User: The target is a HEPN domain-containing protein from Eubacteriales: MLNENRISLARYRLAAAKENYEVTELLLNESKYKDAVNRAYYCIFNSMRAVLALEAVDFKKHSAVISYFRQNYIKTGIFETENSNIIGSAFFIRNQSDYEDFFVVSKEDAAIQCTNAKRFHTAVETFLHKYLVT

The starting design is an 80-residue minibinder: MTDEEIIKQELEKALEEAADELGPDFQKQSEFILDVLRGAVDIEARKLARKNGGKPVPLEEVIKKLIELMKRMKKFAEEQ

This is the structural model for those sequences.
């Protein structure tokens, strides 16, 4: 039986993910493409952390969260394989600013990330629905 | 087929060939970065197509780019 603390944390993180998606849309509409891809990543990241809350699993490193989610929720068939590509693309483009002139975030790239963040969040929301309904 | 689509297919092929050539020990050690690069192929293909003025990039240059990206992303992931 899941305890109330795990469910409350999952609900909180899923809501935080949705807020990040809403900010992603606003930033995209304001042509703030670098900022939009950053917020799209946090939508995806917090969606993953919402799922992990049900197991009371948390990691300090982003790569550990992502690897755990891929191994336990994607490779197992719980989420479609395309979600692994969504995570990888979001992680890659978010970190472009750490490599000066490595990659410039275009409008098209930002729009794709926004669509991907919504798709990923919706998939997680659907999965969590049966646990979060009271 | 567009130049971007051709480069995307070559990047996917080169990534999987490089992973196979480096063996299962490397694949285990680099699994996270390989997964990240699989997700990033569209972005890199578009960048390469623009840089070359629409001309195909030689396969050797594509492979060198993928290896460089794996090394940089591994370093970045260790810092996160």
């Amino acid at each position: 039986m899941l305890n109330e603390n795990r469910i409350s944390l999952a609900r909180y993180r899923l809501a935080a993910a949705k807020e990040n998606y809403e900010v992603t849309e606003l930033l995209l509409n304001e042509s703030k493409y670098k900022d939009a891809v950053n917020r799209a990543y946090y939508c995806i990241f917090n969606s993953m952390r919402a799922v992990l809350a049900l197991e009371a699993v948390d990691f300090k490193k982003h790569s550990a969260v992502i690897s755990y989610f891929r191994q336990n929720y994607i490779k197992t068939g719980i989420f479609e394989t395309e979600n692994s590509n969504i995570i990888g693309s979001a992680f890659f483009i978010r970190n472009q600013s750490d490599y000066e002139d490595f990659f410039v975030v275009s409008k098209e790239d930002a729009a794709i990330q926004c669509t991907n963040a919504k798709r990923f969040h919706t998939a997680v929301e659907t999965f969590l629905h049966k646990y979060l309904v009271t | 087929m567009t130049d971007e689509e051709i480069i995307k297919q070559e990047l996917e092929k080169a990534l999987e060939e490089a992973a196979d050539e480096l063996g299962p020990d490397f694949q285990k050690q680099s699994e996270f970065i390989l997964d990240v690069l699989r997700g990033a192929v569209d972005i890199e293909a578009r960048k390469l197509a623009r840089k070359n003025g629409g001309k195909p990039v030689p396969l050797e240059e594509v492979i060198k780019k993928l290896i460089e990206l794996m090394k940089r992303m591994k370093k970045f992931a260790e810092e996160q």

How does it sit on the target?

Advisor: The prediction cannot place it with confidence, so it has no dependable contacts. Every structure and binding outcome here is computed, and none comes from measurement. This design is our first reference, and any mutant that beats the reference replaces it.

User: What does G39L do, in the binder's second helix?

Advisor: It is predicted to be deleterious. Leucine adds a hydrophobic side chain where glycine has none, but neither version docks reliably, so contacts cannot explain the decline.

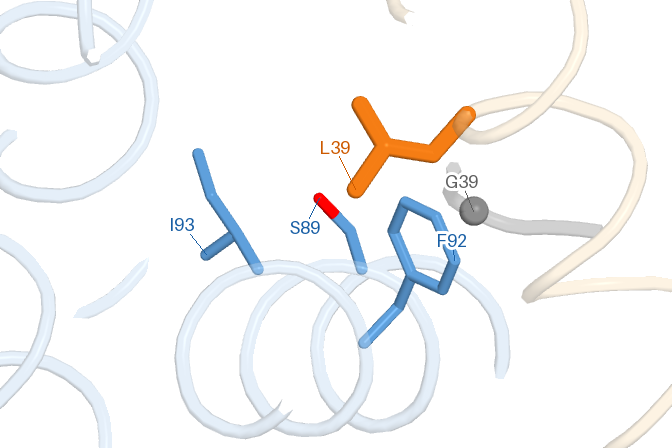
G39L near target S89, F92 and I93, with the old binder laid onto the new pose; close-ups show the old side chain in gray, the new in orange and target residues in blue. Each close-up shows one of several predicted models, with close polar atoms joined by dashes; some don't hold up in repeat predictions, and the text doesn't count them.

User: And something polar there, G39Q?

Advisor: It comes out behind in the prediction. Glutamine can make hydrogen bonds, but the binder still finds no settled position. G39 stays.

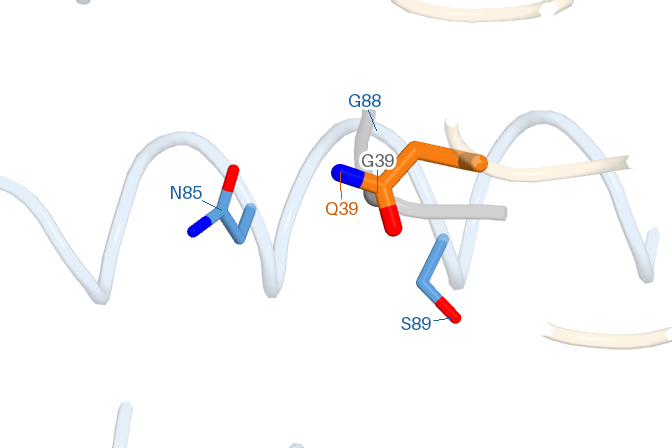
G39Q with target N85, G88 and S89.

User: What about I43K, a turn further along?

Advisor: Predicted affinity decreases. A branched hydrocarbon becomes a long, positively charged side chain, and the placement remains too uncertain to say what either touches.

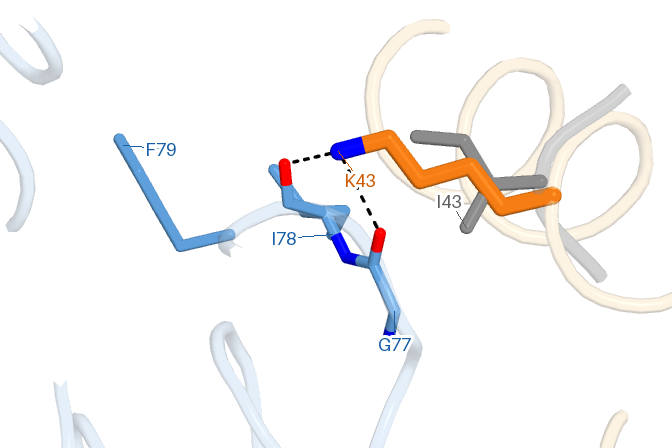
I43K with target G77, I78 and F79, the old binder laid onto the new pose.

User: Next door, E44Y?

Advisor: This is expected to hurt. Trading the acid for an aromatic ring offers more surface to bury, yet no trustworthy interface appears.

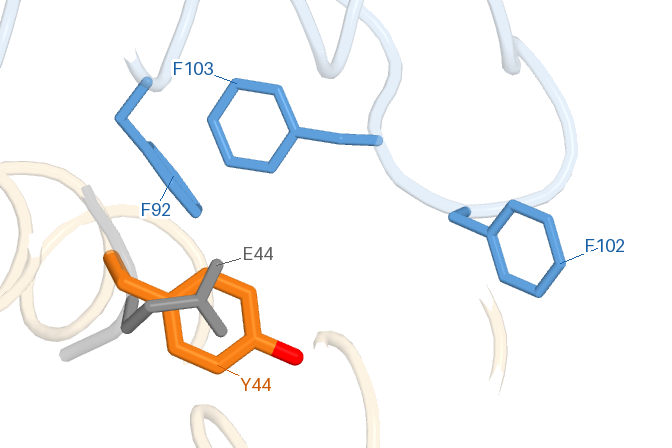
E44Y with target F92, F102 and F103.

User: How does I43V fare?

Advisor: It falls behind the reference in the prediction. Valine keeps isoleucine's branching with one carbon fewer, but with both designs unplaced, I cannot point to a lost contact.

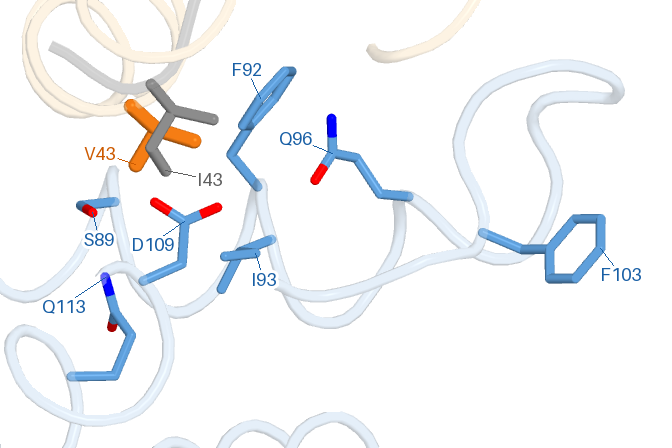
I43V with target S89, F92, I93 and Q96.

User: And E44Q?

Advisor: It is predicted to be deleterious. The amide keeps glutamate's shape and removes its charge, and the binding mode is still unresolved. The starting design remains the reference.

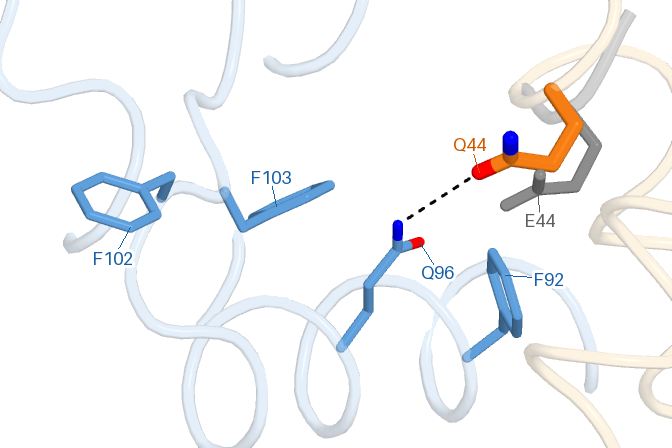
E44Q with target F92, Q96, F102 and F103.

User: What about L69Y, in the binder's third helix?

Advisor: The modelled interface improves greatly. With leucine there is no reliable pose; now the binder docks, with Y69 lying against target F92 and Q96 and hydrogen bonding to the backbone of Q96. Tyrosine combines a broad ring with a hydroxyl, so it probably anchors the binder by covering an aromatic patch and satisfying a nearby polar group. This mutant becomes the reference.

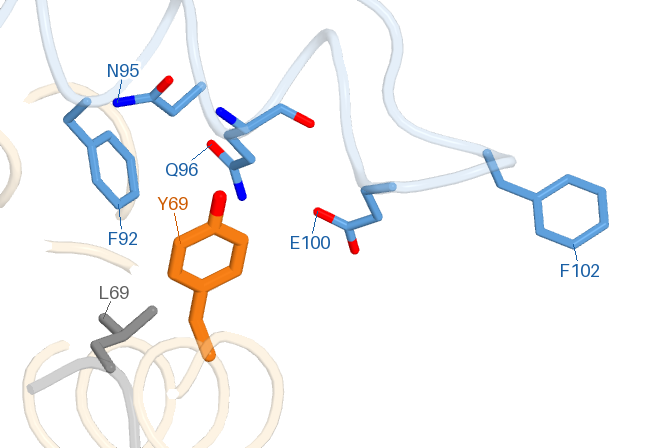
L69Y with target F92, N95, Q96 and E100.

User: Back in the second helix, what does V36I do?

Advisor: It is predicted to be neutral. Both valine and isoleucine rest against target F91 and F92, so the extra carbon seems to fit without adding anything useful. The reference keeps V36.

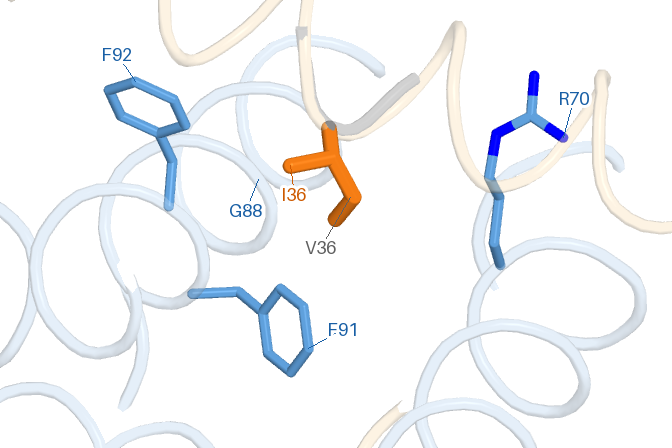
V36I with target G88, F91 and F92.

User: And R46L?

Advisor: Predicted affinity decreases sharply. Binder R46 lies along target E108 and forms a salt bridge with D109, whereas the leucine mutant has no dependable pose. These acidic residues likely call for arginine's reach and positive charge, and leucine supplies neither.

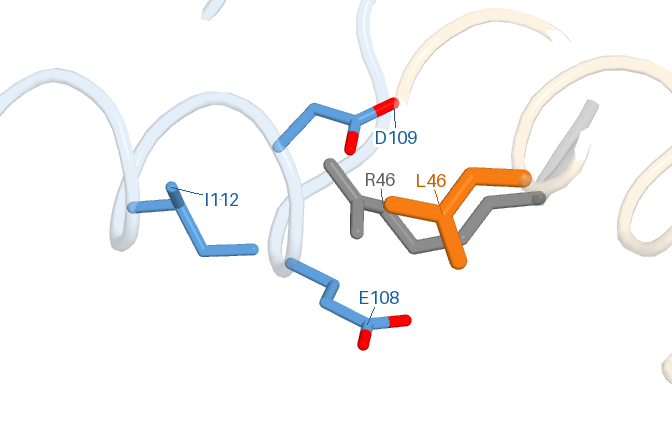
R46L with target E108, D109 and I112, the mutant laid onto the earlier design's pose.

User: What happens with V36K?

Advisor: The modelled interface deteriorates badly. Valine's packing against target F91 and F92 gives way to an uncertain placement. Burying lysine's charge beside those rings is probably costly, and its long chain may fit poorly too.

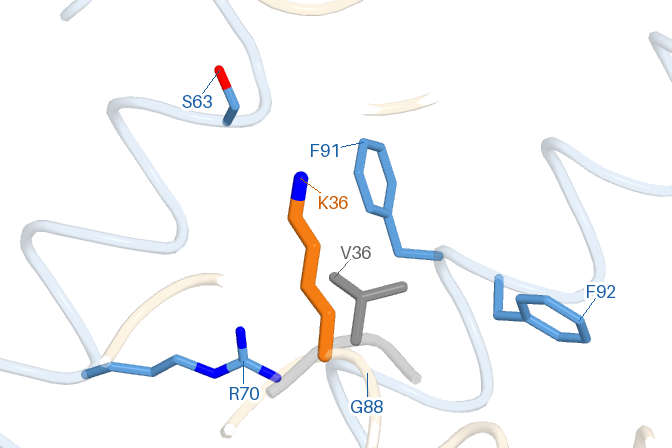
V36K with target R70, G88, F91 and F92.

User: How about I43T?

Advisor: It comes out far behind in the prediction. Binder I43 nestles against target S89, F92 and I93, while threonine keeps only a hydrogen bond to S89. Elsewhere, binder R50 gains a salt bridge to target E108, but binder R46 stops packing against E108, binder K47 loses its salt bridge to target E100, and binder F76 leaves target F91. The polar gains apparently cannot replace a well-filled hydrophobic site.

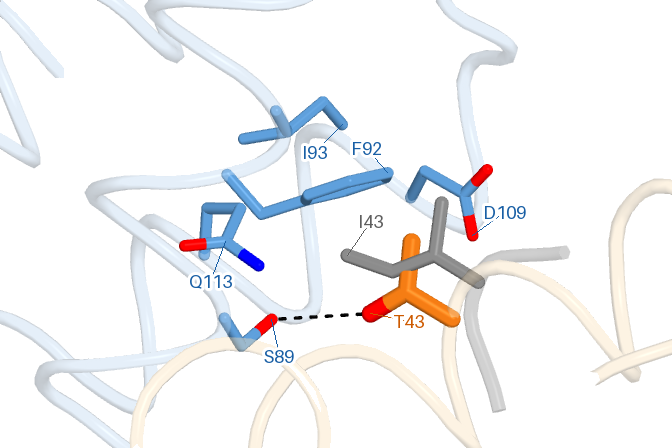
I43T with target S89, F92, I93 and D109.

User: With this reference, what does G39T do?

Advisor: It is expected to hurt a great deal. Binder G39 just brushes target N85, G88 and S89, and with threonine the docking becomes unreliable. Such light contact may reflect a very close approach of the helices, leaving no room for a side chain.

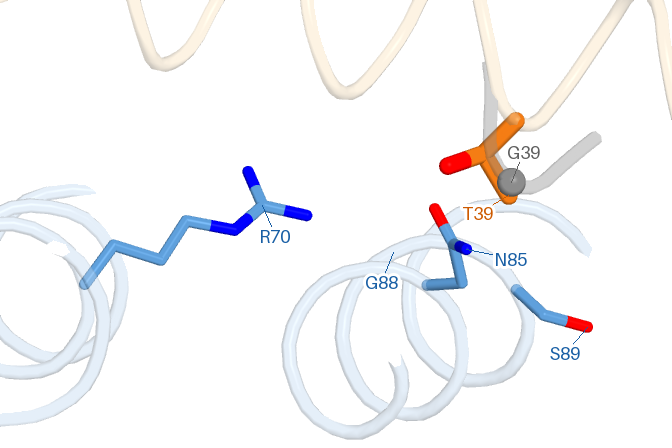
G39T with target N85, G88 and S89.

User: And F32S?

Advisor: Predicted affinity decreases steeply. Binder F32 fits against target S63, I66 and F91, and the serine mutant cannot be placed confidently. A small polar side chain presumably leaves this largely hydrophobic patch uncovered.

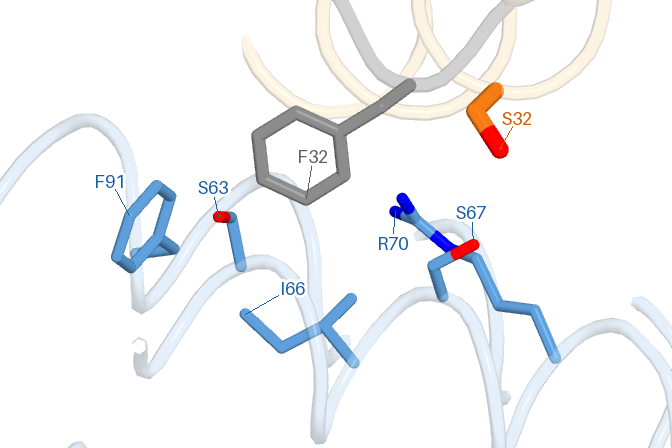
F32S with target S63, I66 and F91.

User: What about its neighbour, E31Q?

Advisor: This is predicted to be beneficial. Binder E31 forms a salt bridge with target K75, while Q31 has no consistent partner, and binder L66 also loses its packing against target F92. Since these are both losses, the contacts do not explain the gain, though they show that a modelled salt bridge need not be worth keeping. E31Q/L69Y is the new reference.

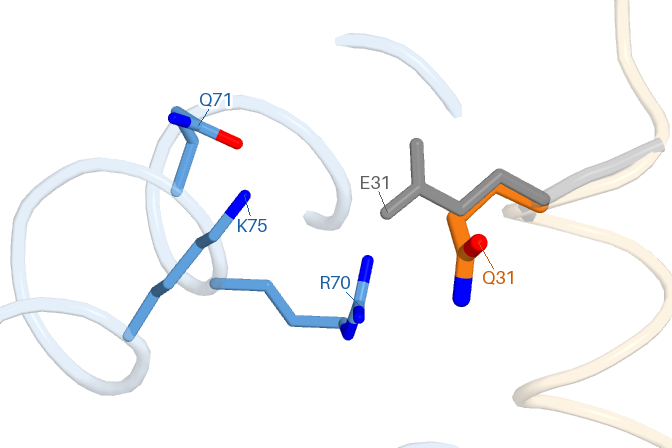
E31Q with target R70, Q71 and K75.

User: How does G39R do on that background?

Advisor: It is predicted to be strongly deleterious. In this reference, the backbone of binder G39 hydrogen bonds to target S89; with arginine, no reliable pose remains. A bulky side chain plausibly holds the helices too far apart.

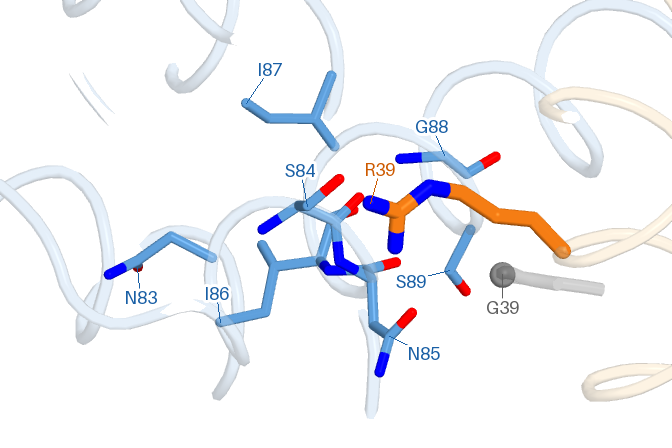
G39R with target N85, G88 and S89, the mutant laid onto the earlier design's pose.

User: And V36L?

Advisor: The modelled interface deteriorates severely. Valine sits against target F91 and F92, but leucine leaves the binder without a settled position. Since isoleucine is tolerated, shape probably matters as well as hydrophobicity: valine and isoleucine branch right next to the backbone, whereas leucine and lysine carry their bulk further out.

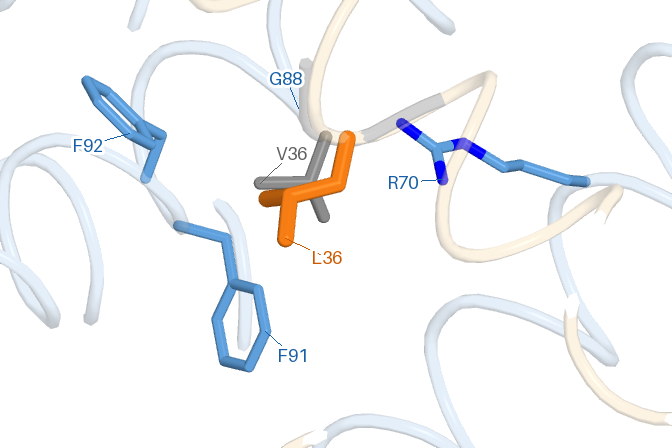
V36L with target G88, F91 and F92.

User: What does Q31V do?

Advisor: Predicted affinity decreases. Where glutamine has no steady contact, valine grazes target R70. Binder L66 regains target F92, but binder G39 loses its backbone hydrogen bond to target S89. Valine is less favorable in a helix and might subtly shift this one, although that is only an inference. Q31 stays.

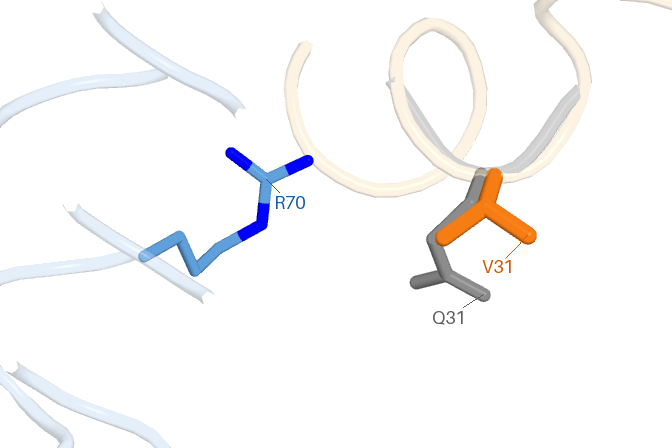
Q31V with target R70.

User: And A40G, also in the second helix?

Advisor: The modelled interface improves. Binder A40 packs against target F92, which glycine only skims. Meanwhile, binder L66 packs against that ring again, binder Y69 hydrogen bonds to its backbone, and binder E44 hydrogen bonds to target Q96. Removing the methyl group may let the surrounding residues settle closer around F92. The edit joins the reference.

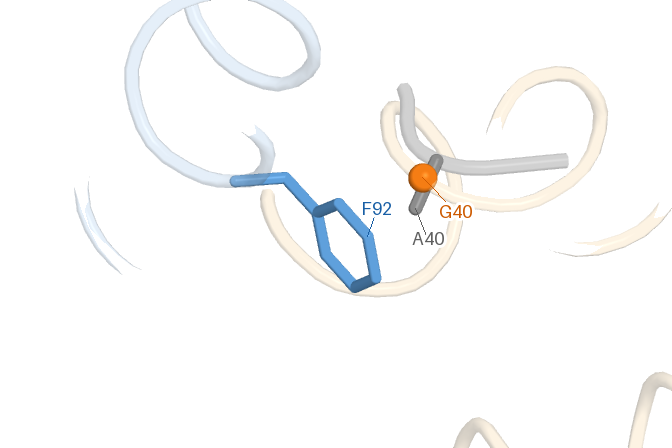
A40G with target F92.

User: With glycine at binder position 40, how does G39R fare?

Advisor: It comes out far behind in the prediction. The backbone hydrogen bond from binder G39 to target S89 again gives way to an unreliable pose. The space freed next door does not appear to make room for arginine.

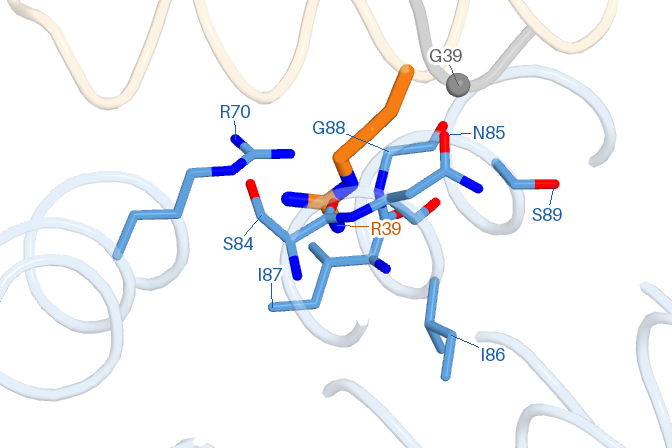
G39R with target N85, G88 and S89, the mutant laid onto the earlier design's pose.

User: Which design is best overall?

Advisor: E31Q/A40G/L69Y, which has a confidently modelled interface and comes out far ahead of the start in the prediction. Its sequence is: MTDEEIIKQELEKALEEAADELGPDFQKQSQFILDVLRGGVDIEARKLARKNGGKPVPLEEVIKKLIEYMKRMKKFAEEQ

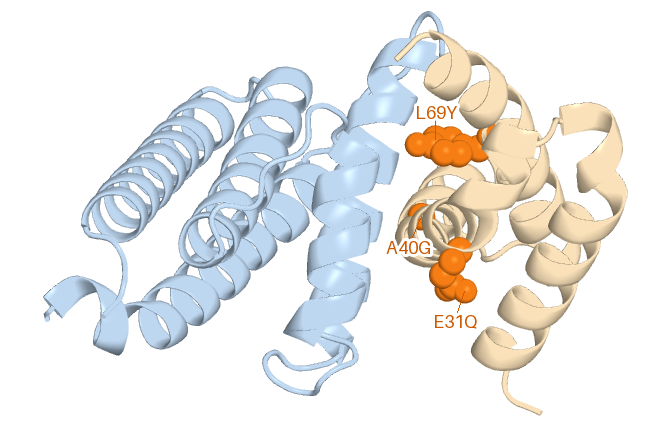
The final complex, with the target pale blue, the binder pale orange and the side chains that differ from the start as orange spheres.

User: So what does this target want from a binder?

Advisor: The predictions favor a close hydrophobic fit around target F91 and F92, supplied by the binder's second and third helices. On the binder, that means a large hydrophobic side chain like phenylalanine at 32, valine or isoleucine at 36, and isoleucine at 43, with L66 alongside. Tyrosine at 69 brings the largest gain, and in the final model it contacts target F92, Q96 and Y99. Glycine is favored at binder positions 39 and 40, probably because it allows a close approach, and glutamine is preferred at 31 for reasons the contacts leave unclear.

Around this core, the models pair complementary charges. Binder R46 and R50 meet target D109, binder K47 and R72 meet target E100, and binder D35 meets target R70. Of these positions only 46 is tested by an edit, and it favors arginine over leucine. Binder E44 also hydrogen bonds to target Q96, and binder R72 and F76 pack against target Y99.

The predictions argue against adding a side chain at binder position 39, putting leucine or lysine at 36, making 32 or 43 small and polar, and giving up the long, positively charged side chain at 46.